Tuning a minibinder against a tubulin/FtsZ GTPase domain

The starting design was a 67-residue minibinder that rested two helices and its tail against a tubulin/FtsZ GTPase domain-containing protein from Arcobacteraceae.

Target sequence: MKKITILALGGAGANFLNSFEKEFKKDSLGIAFNLLHLEEKSFNKSNLEKSLKGSSKVFVLFGIGSNSKLSMVLSDILNKEAYLSNYIIIKPFAFEDDEKLKLFEDINEKLNNMVKNIQIIDCDEISSNNLDENISISKIFLNIDKYIFEQILEKTS

Starting binder: MPSIDDYGLNEEEKELFEEFLEIVKEMSGKAILRMLKKIAADKSPSNEDKVLAKAAIFYLKNQGFLY

A model of the two together, with the target as the first chain:
């Protein structure tokens, strides 16, 4: 069975895993998903390296915040062992503060110099696609995470 | 988690903020996001609109939708 590791960073990562953990564990997928929530404060390189072993592909998923810089530490680890990696960055909404928007641009620029495969999740674009005018805010955010889940599945086939 | 004190609100604004939180809880997701986009694009938003945007962002962060 193919092993695929998902490194979900910070609060956005935790929320994503909480929403889709059961879906990733379905036997019908034919893939052994290894789901890890990582935060900078508790990060342990040795434990990560053990957990990555045997992974045919690694996804790194995060939103912009205090844990975003861990993504660059991870690129060094993944590149050293030649893991095939895909980065998924959740771009802040345009209405969020300028400091967060600037941090996104900085991290995106730096990661583009370090990793080959980056996908940007445009929350403004995805949230505008809902036809239900009465859709709840929680469902909008679940639909963003559902899109991310579908992208991961598409890229594992 | 954000604190209301992070938003620099005077006492009248805090009362308005709390009223707006109750309104935001009842809004559809599209209405919340549309409102926030409109206020963010406004070059000269009213004080009331500034407080409303702060309340909506606080709500989204407190619910775990923003970080």
């Amino acid at each position: 069975m193919k092993k695929i590791t998902i490194l979900a960073l910070g609060g956005a990562g935790a929320n994503f895993l909480n929403s889709f953990e059961k879906e990733f564990k379905k036997d019908s997928l034919g893939i052994a998903f290894n789901l890890l929530h990582l935060e900078e404060k508790s990060f342990n390189k040795s434990n990560l390296e053990k957990s990555l072993k045997g992974s045919s592909k690694v996804f790194v998923l995060f939103g912009i915040g205090s844990n975003s810089k861990l993504s660059m530490v991870l690129s060094d680890i993944l590149n050293k062992e030649a893991y095939l990696s895909n980065y998924i960055i959740i771009k802040p909404f345009a209405f969020e503060d300028d400091e967060k928007l600037k941090l996104f641009e900085d991290i995106n620029e730096k990661l583009n110099n370090m990793v080959k495969n980056i996908q940007i999740i445009d929350c403004d674009e995805i949230s505008s696609n809902n036809l239900d005018e009465n859709i709840s805010i929680s469902k909008i955010f679940l639909n963003i995470d559902k899109y991310i889940f579908e992208q991961i599945l598409e890229k594992t086939s | 988690m954000p604190s209301i004190d992070d938003y620099g609100l005077n006492e009248e604004e805090k009362e308005l903020f709390e009223e707006f939180l109750e309104i935001v809880k009842e809004m559809s997701g599209k209405a919340i996001l549309r409102m926030l986009k409109k206020i963010a694009a406004d070059k000269s938003p009213s004080n009331e609109d500034k407080v409303l945007a702060k309340a909506a962002i606080f709500y989204l962060k407190n619910q775990g939708f923003l970080y």

The binder's L33, L36, A40, I57 and L60 surrounded the target's F95, and L33, L60 and F65 met its I137. The binder's K30, R34 and K37 paired with target acids, while its last residue, Y67, reached the target's G11, A12 and K100. All structures and outcomes here were computed, not measured.

The first variant changed K to R at position 37 and L to I at position 66, and the model suggested higher affinity. R37 kept the salt bridge to the target's D124 and added a hydrogen bond to S127, as arginine's broad tip allows. I66 retained the target's F93 and E96 and also reached F141. Either swap could have helped, and both went into the parent, the best design so far.

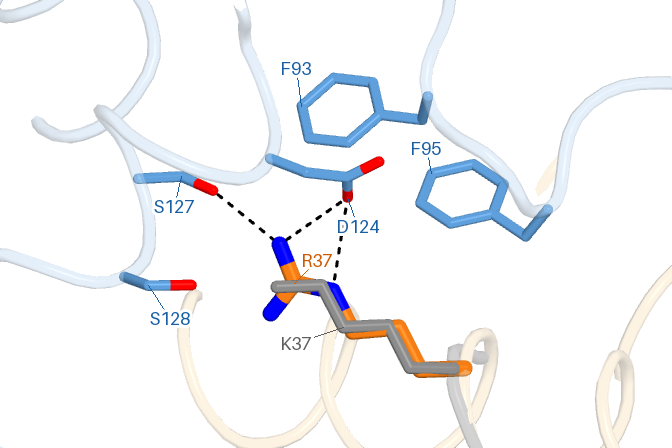
K to R at position 37 near the target's D124 and S127, with the old side chain gray, the new one orange and target residues blue. These views use one predicted model apiece and draw its polar contacts as dashes; the text goes by what most predictions agree on, which may be fewer bonds.

Swapping L to F at position 36 and K to R at position 61 was likely a major setback. The model could not place this binder reliably. K61 had made no steady contact, whereas L36 had leaned on the target's F95, where a rigid ring may not have fitted.

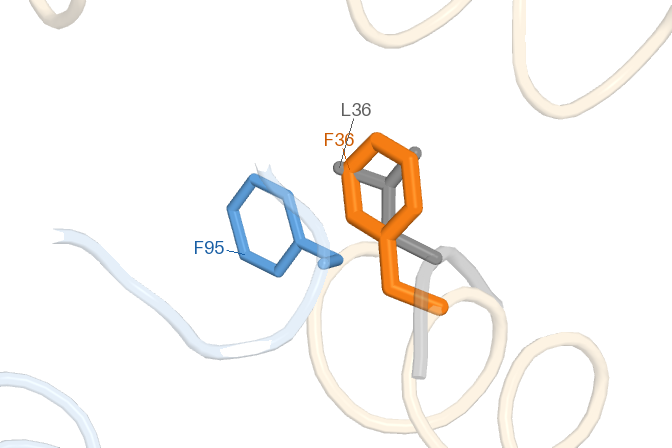
L to F at position 36, beside the target's F95.

As for K to F at position 61 with I to N at position 66, the binder was predicted to bind worse. F61 found no lasting partner. Polar N66 left the target's F93, E96 and F141 for G11 and the A12 backbone, and the binder's F65 slipped off I137 and S138. Losing a hydrophobic side chain seemed to rearrange the tail.

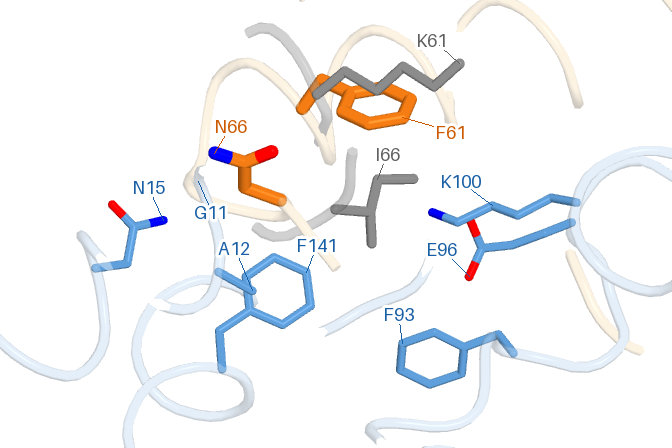
I to N at position 66 and K to F at position 61, with the target's G11, A12, F93 and F141.

With K to R at position 30 and L to Y at position 33, predicted affinity fell sharply, and no dependable pose emerged. Arginine preserved the charge that had paired with the target's E133. Tyrosine was the likelier problem, bringing bulk and a hydroxyl to where leucine had nestled among the target's F93, F95, I137 and I140.

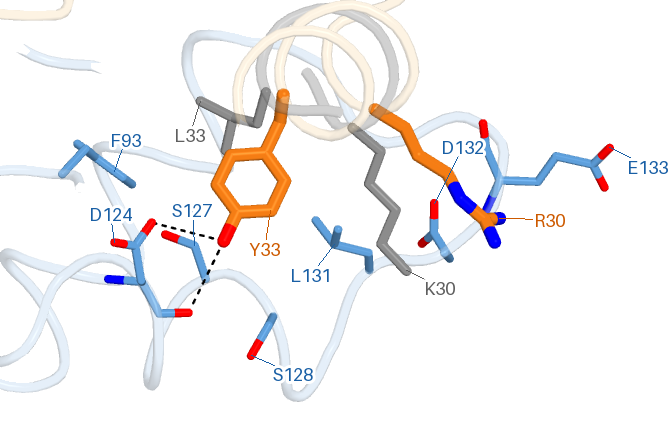
L to Y at position 33 and K to R at position 30, near the target's F93 and E133.

The next variant took G to I at position 29 and R to I at position 34, and the model suggested far lower affinity, with no settled placement. G29 had hydrogen-bonded to the target's I135, backbone to backbone, an approach that a branched side chain could obstruct. Isoleucine also could not replace R34's salt bridge to the target's E133.

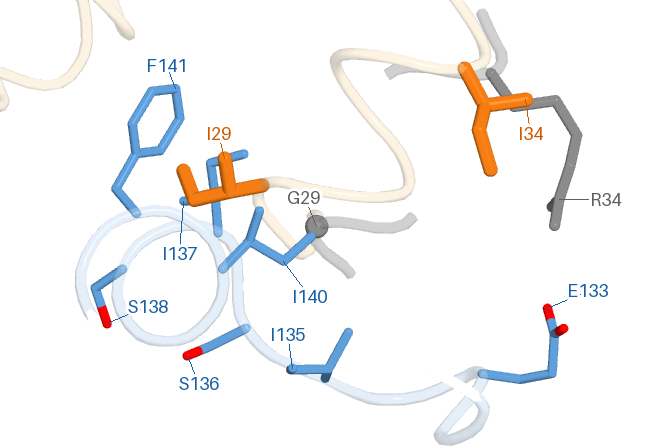
G to I at position 29 and R to I at position 34, overlaid on the parent's pose near the target's E133 and I135.

Changing I to L at position 32 and L to V at position 60 was likely a large step back. L32 made fuller contact with the target's I137, but the shorter V60 lost F95 and I137 and met F141 instead. The binder's Y67 also let go of the target's G11. Even these mild swaps apparently upset the fit.

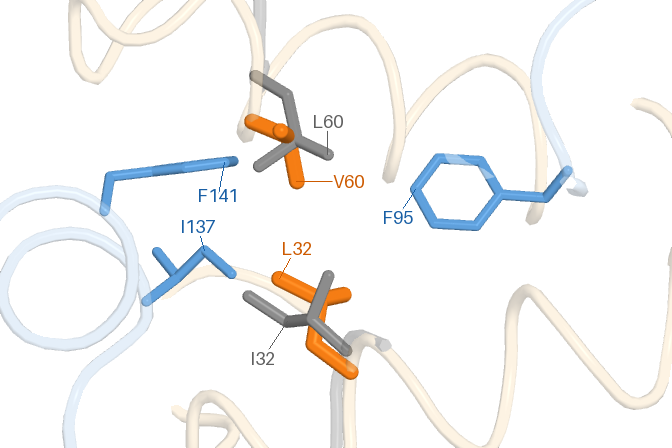
L to V at position 60 and I to L at position 32, with the target's F95, I137 and F141.

After L to R at position 36 and Y to H at position 59, the binder was expected to bind much worse, and its position became uncertain. Y59 had only grazed the target's I137. The other swap traded a snug hydrophobic partner of the target's F95 for a long, charged one, a plausible cause.

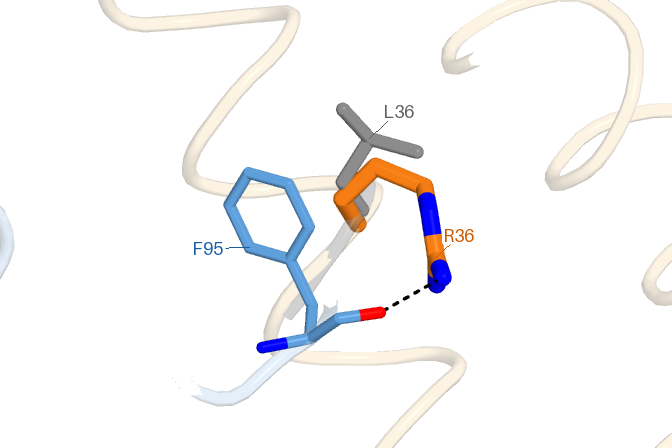
L to R at position 36, next to the target's F95.

As a result of L to N at position 33 and R to K at position 37, computed affinity dropped steeply, leaving no trustworthy pose. Lysine had already served at position 37 in the starting design. Suspicion therefore fell on asparagine, small and polar where leucine had filled the target's hydrophobic patch.

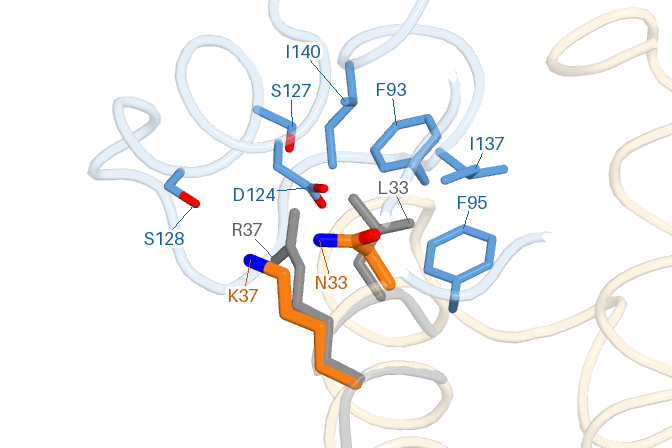
R to K at position 37 and L to N at position 33, overlaid on the parent's pose near the target's D124, F95 and I140.

For G to W at position 29 with Y to F at position 59, the model suggested much weaker binding and found no convincing arrangement. Position 59 lost only a hydroxyl at the interface's edge. Tryptophan, like isoleucine earlier, probably left the binder's backbone no room to approach the target's I135.

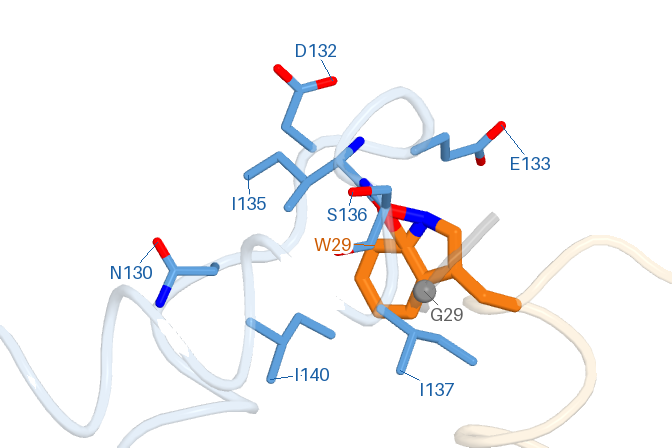
G to W at position 29, by the target's I135, S136 and I137.

Swapping A to R at position 53 and Y to D at position 67 was likely an improvement. Alanine had made no steady contact, but the longer R53 formed a salt bridge with the target's D97 and a hydrogen bond to the F95 backbone. D67 kept the backbone bonds to the target's G11 and K100 and added one to A12. Glycine-rich stretches like this often cradle negative groups. Both swaps were carried forward.

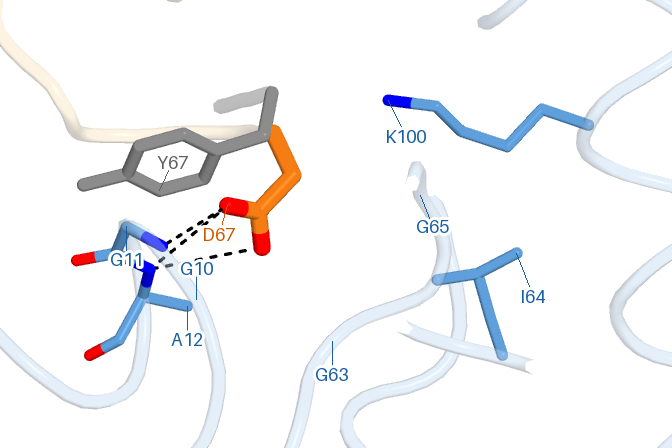
Y to D at position 67, among the target's G10, G11, A12 and K100.

As for L to D at position 36 with Q to R at position 63, the binder was predicted to bind far worse and could not be positioned with confidence. Q63 had merely brushed the target's N15. Aspartate would have pressed a charge against the target's F95, which is generally costly.

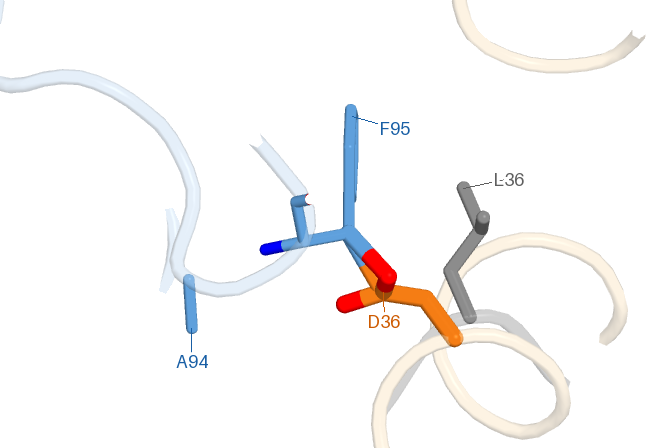
L to D at position 36, near the target's A94 and F95.

With K to W at position 30 and L to E at position 36, modelled affinity plunged, again without a reliable pose. Tryptophan could not supply K30's salt bridge to the target's E133, and glutamate put another charge beside F95. Earlier results made position 36 the stronger suspect.

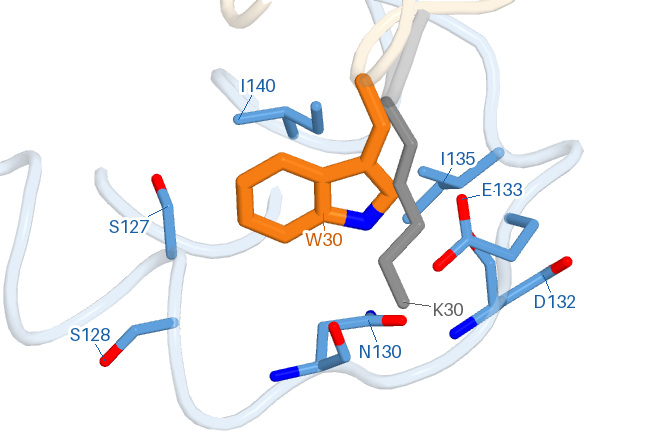
K to W at position 30, near the target's N130, E133 and I135.

Next came F to Y at position 65 and D to Q at position 67, which the model suggested left affinity about where it was. Y65 kept phenylalanine's contacts with the target's I137, S138 and F141. Q67 held on to the target's K100 but lost the hydrogen bonds to G11 and A12, so those may not have been essential. The parent stayed.

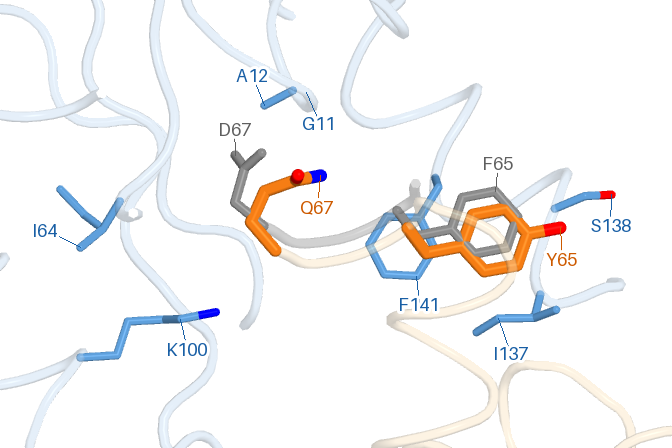
D to Q at position 67 and F to Y at position 65, with the target's G11, A12, K100 and F141.

Changing L to Y at position 36 and F to D at position 65 was likely a severe setback, with no clear placement on the target. One swap again put a ring against the target's F95, and the other removed the ring covering I137 and F141. Either could have been enough.

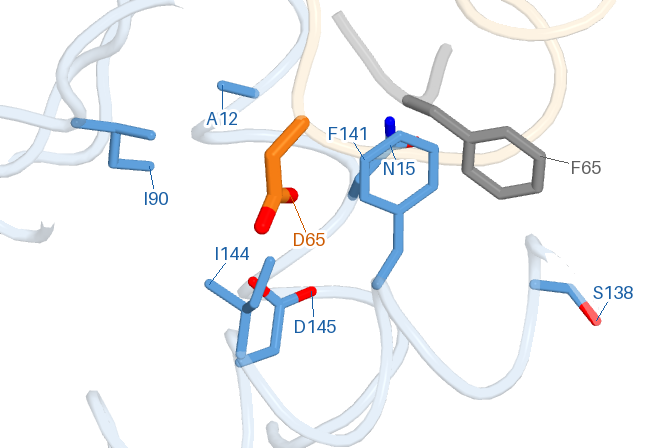
F to D at position 65, near the target's S138 and F141.

With R to H at position 34 and K to I at position 61, the binder was expected to bind better. H34 gave up the salt bridge to the target's E133, which the binder's K30 still engaged. K61 had sat near the target's likewise positive K100, and neutral I61 only skimmed it. Relieved repulsion may have helped, though the earlier F61 variant showed that removing this charge guaranteed nothing. Both swaps joined the parent.

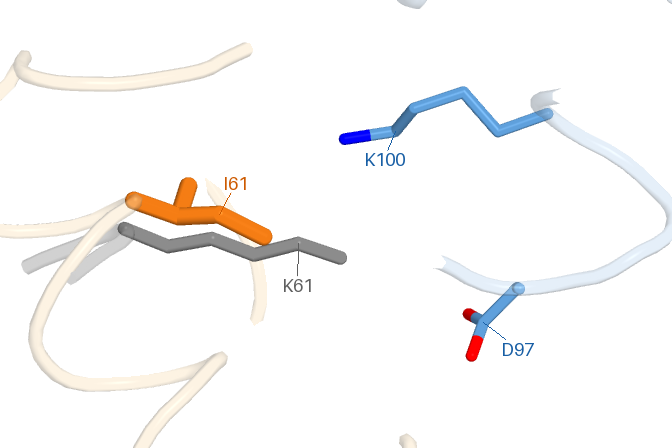
K to I at position 61, near the target's D97 and K100.

After K to H at position 30 and F to Y at position 65, predicted affinity roughly held. H30 still touched the target's E133 but lost the salt bridge and the contact with L131, while Y65 again matched phenylalanine's contacts. That salt bridge seemed dispensable, and the parent was retained.

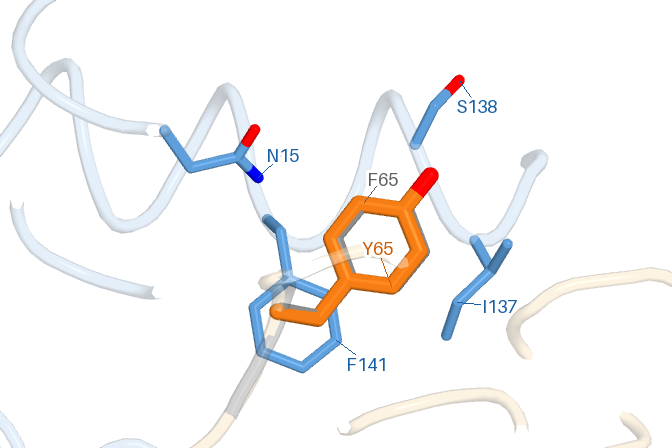
F to Y at position 65, with the target's I137, S138 and F141.

The best design overall thus carried H34, R37, R53, I61, I66 and D67. It had a confidently modelled interface and was predicted to bind far better than the starting design.

Final binder: MPSIDDYGLNEEEKELFEEFLEIVKEMSGKAILHMLRKIAADKSPSNEDKVLRKAAIFYLINQGFID

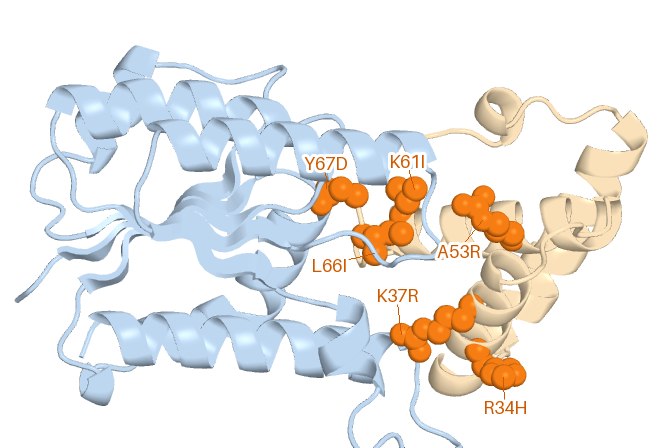
The final complex, with the target pale blue, the binder pale orange and side chains that differ from the start as orange spheres.

Every swap came in a pair, so the lessons are inferences. The predictions favored a closely fitted hydrophobic center over the target's F93, F95, I137, I140 and F141, built from the binder's leucines at 33, 36 and 60, phenylalanine or tyrosine at 65, and isoleucine at 66. They also favored glycine at 29, against the target's I135 backbone.

Around that center, the model preferred arginines at binder positions 37 and 53 to meet the target's D124 and D97, and an uncharged residue at 61 near its K100. Aspartate suited position 67, though glutamine seemed acceptable, and positions 30 and 34 each tolerated histidine. On these predictions, the things to avoid are bulk at 29, rings or charges at 36, tyrosine or asparagine at 33, a shorter side chain at 60, and small polar residues at 65 or 66.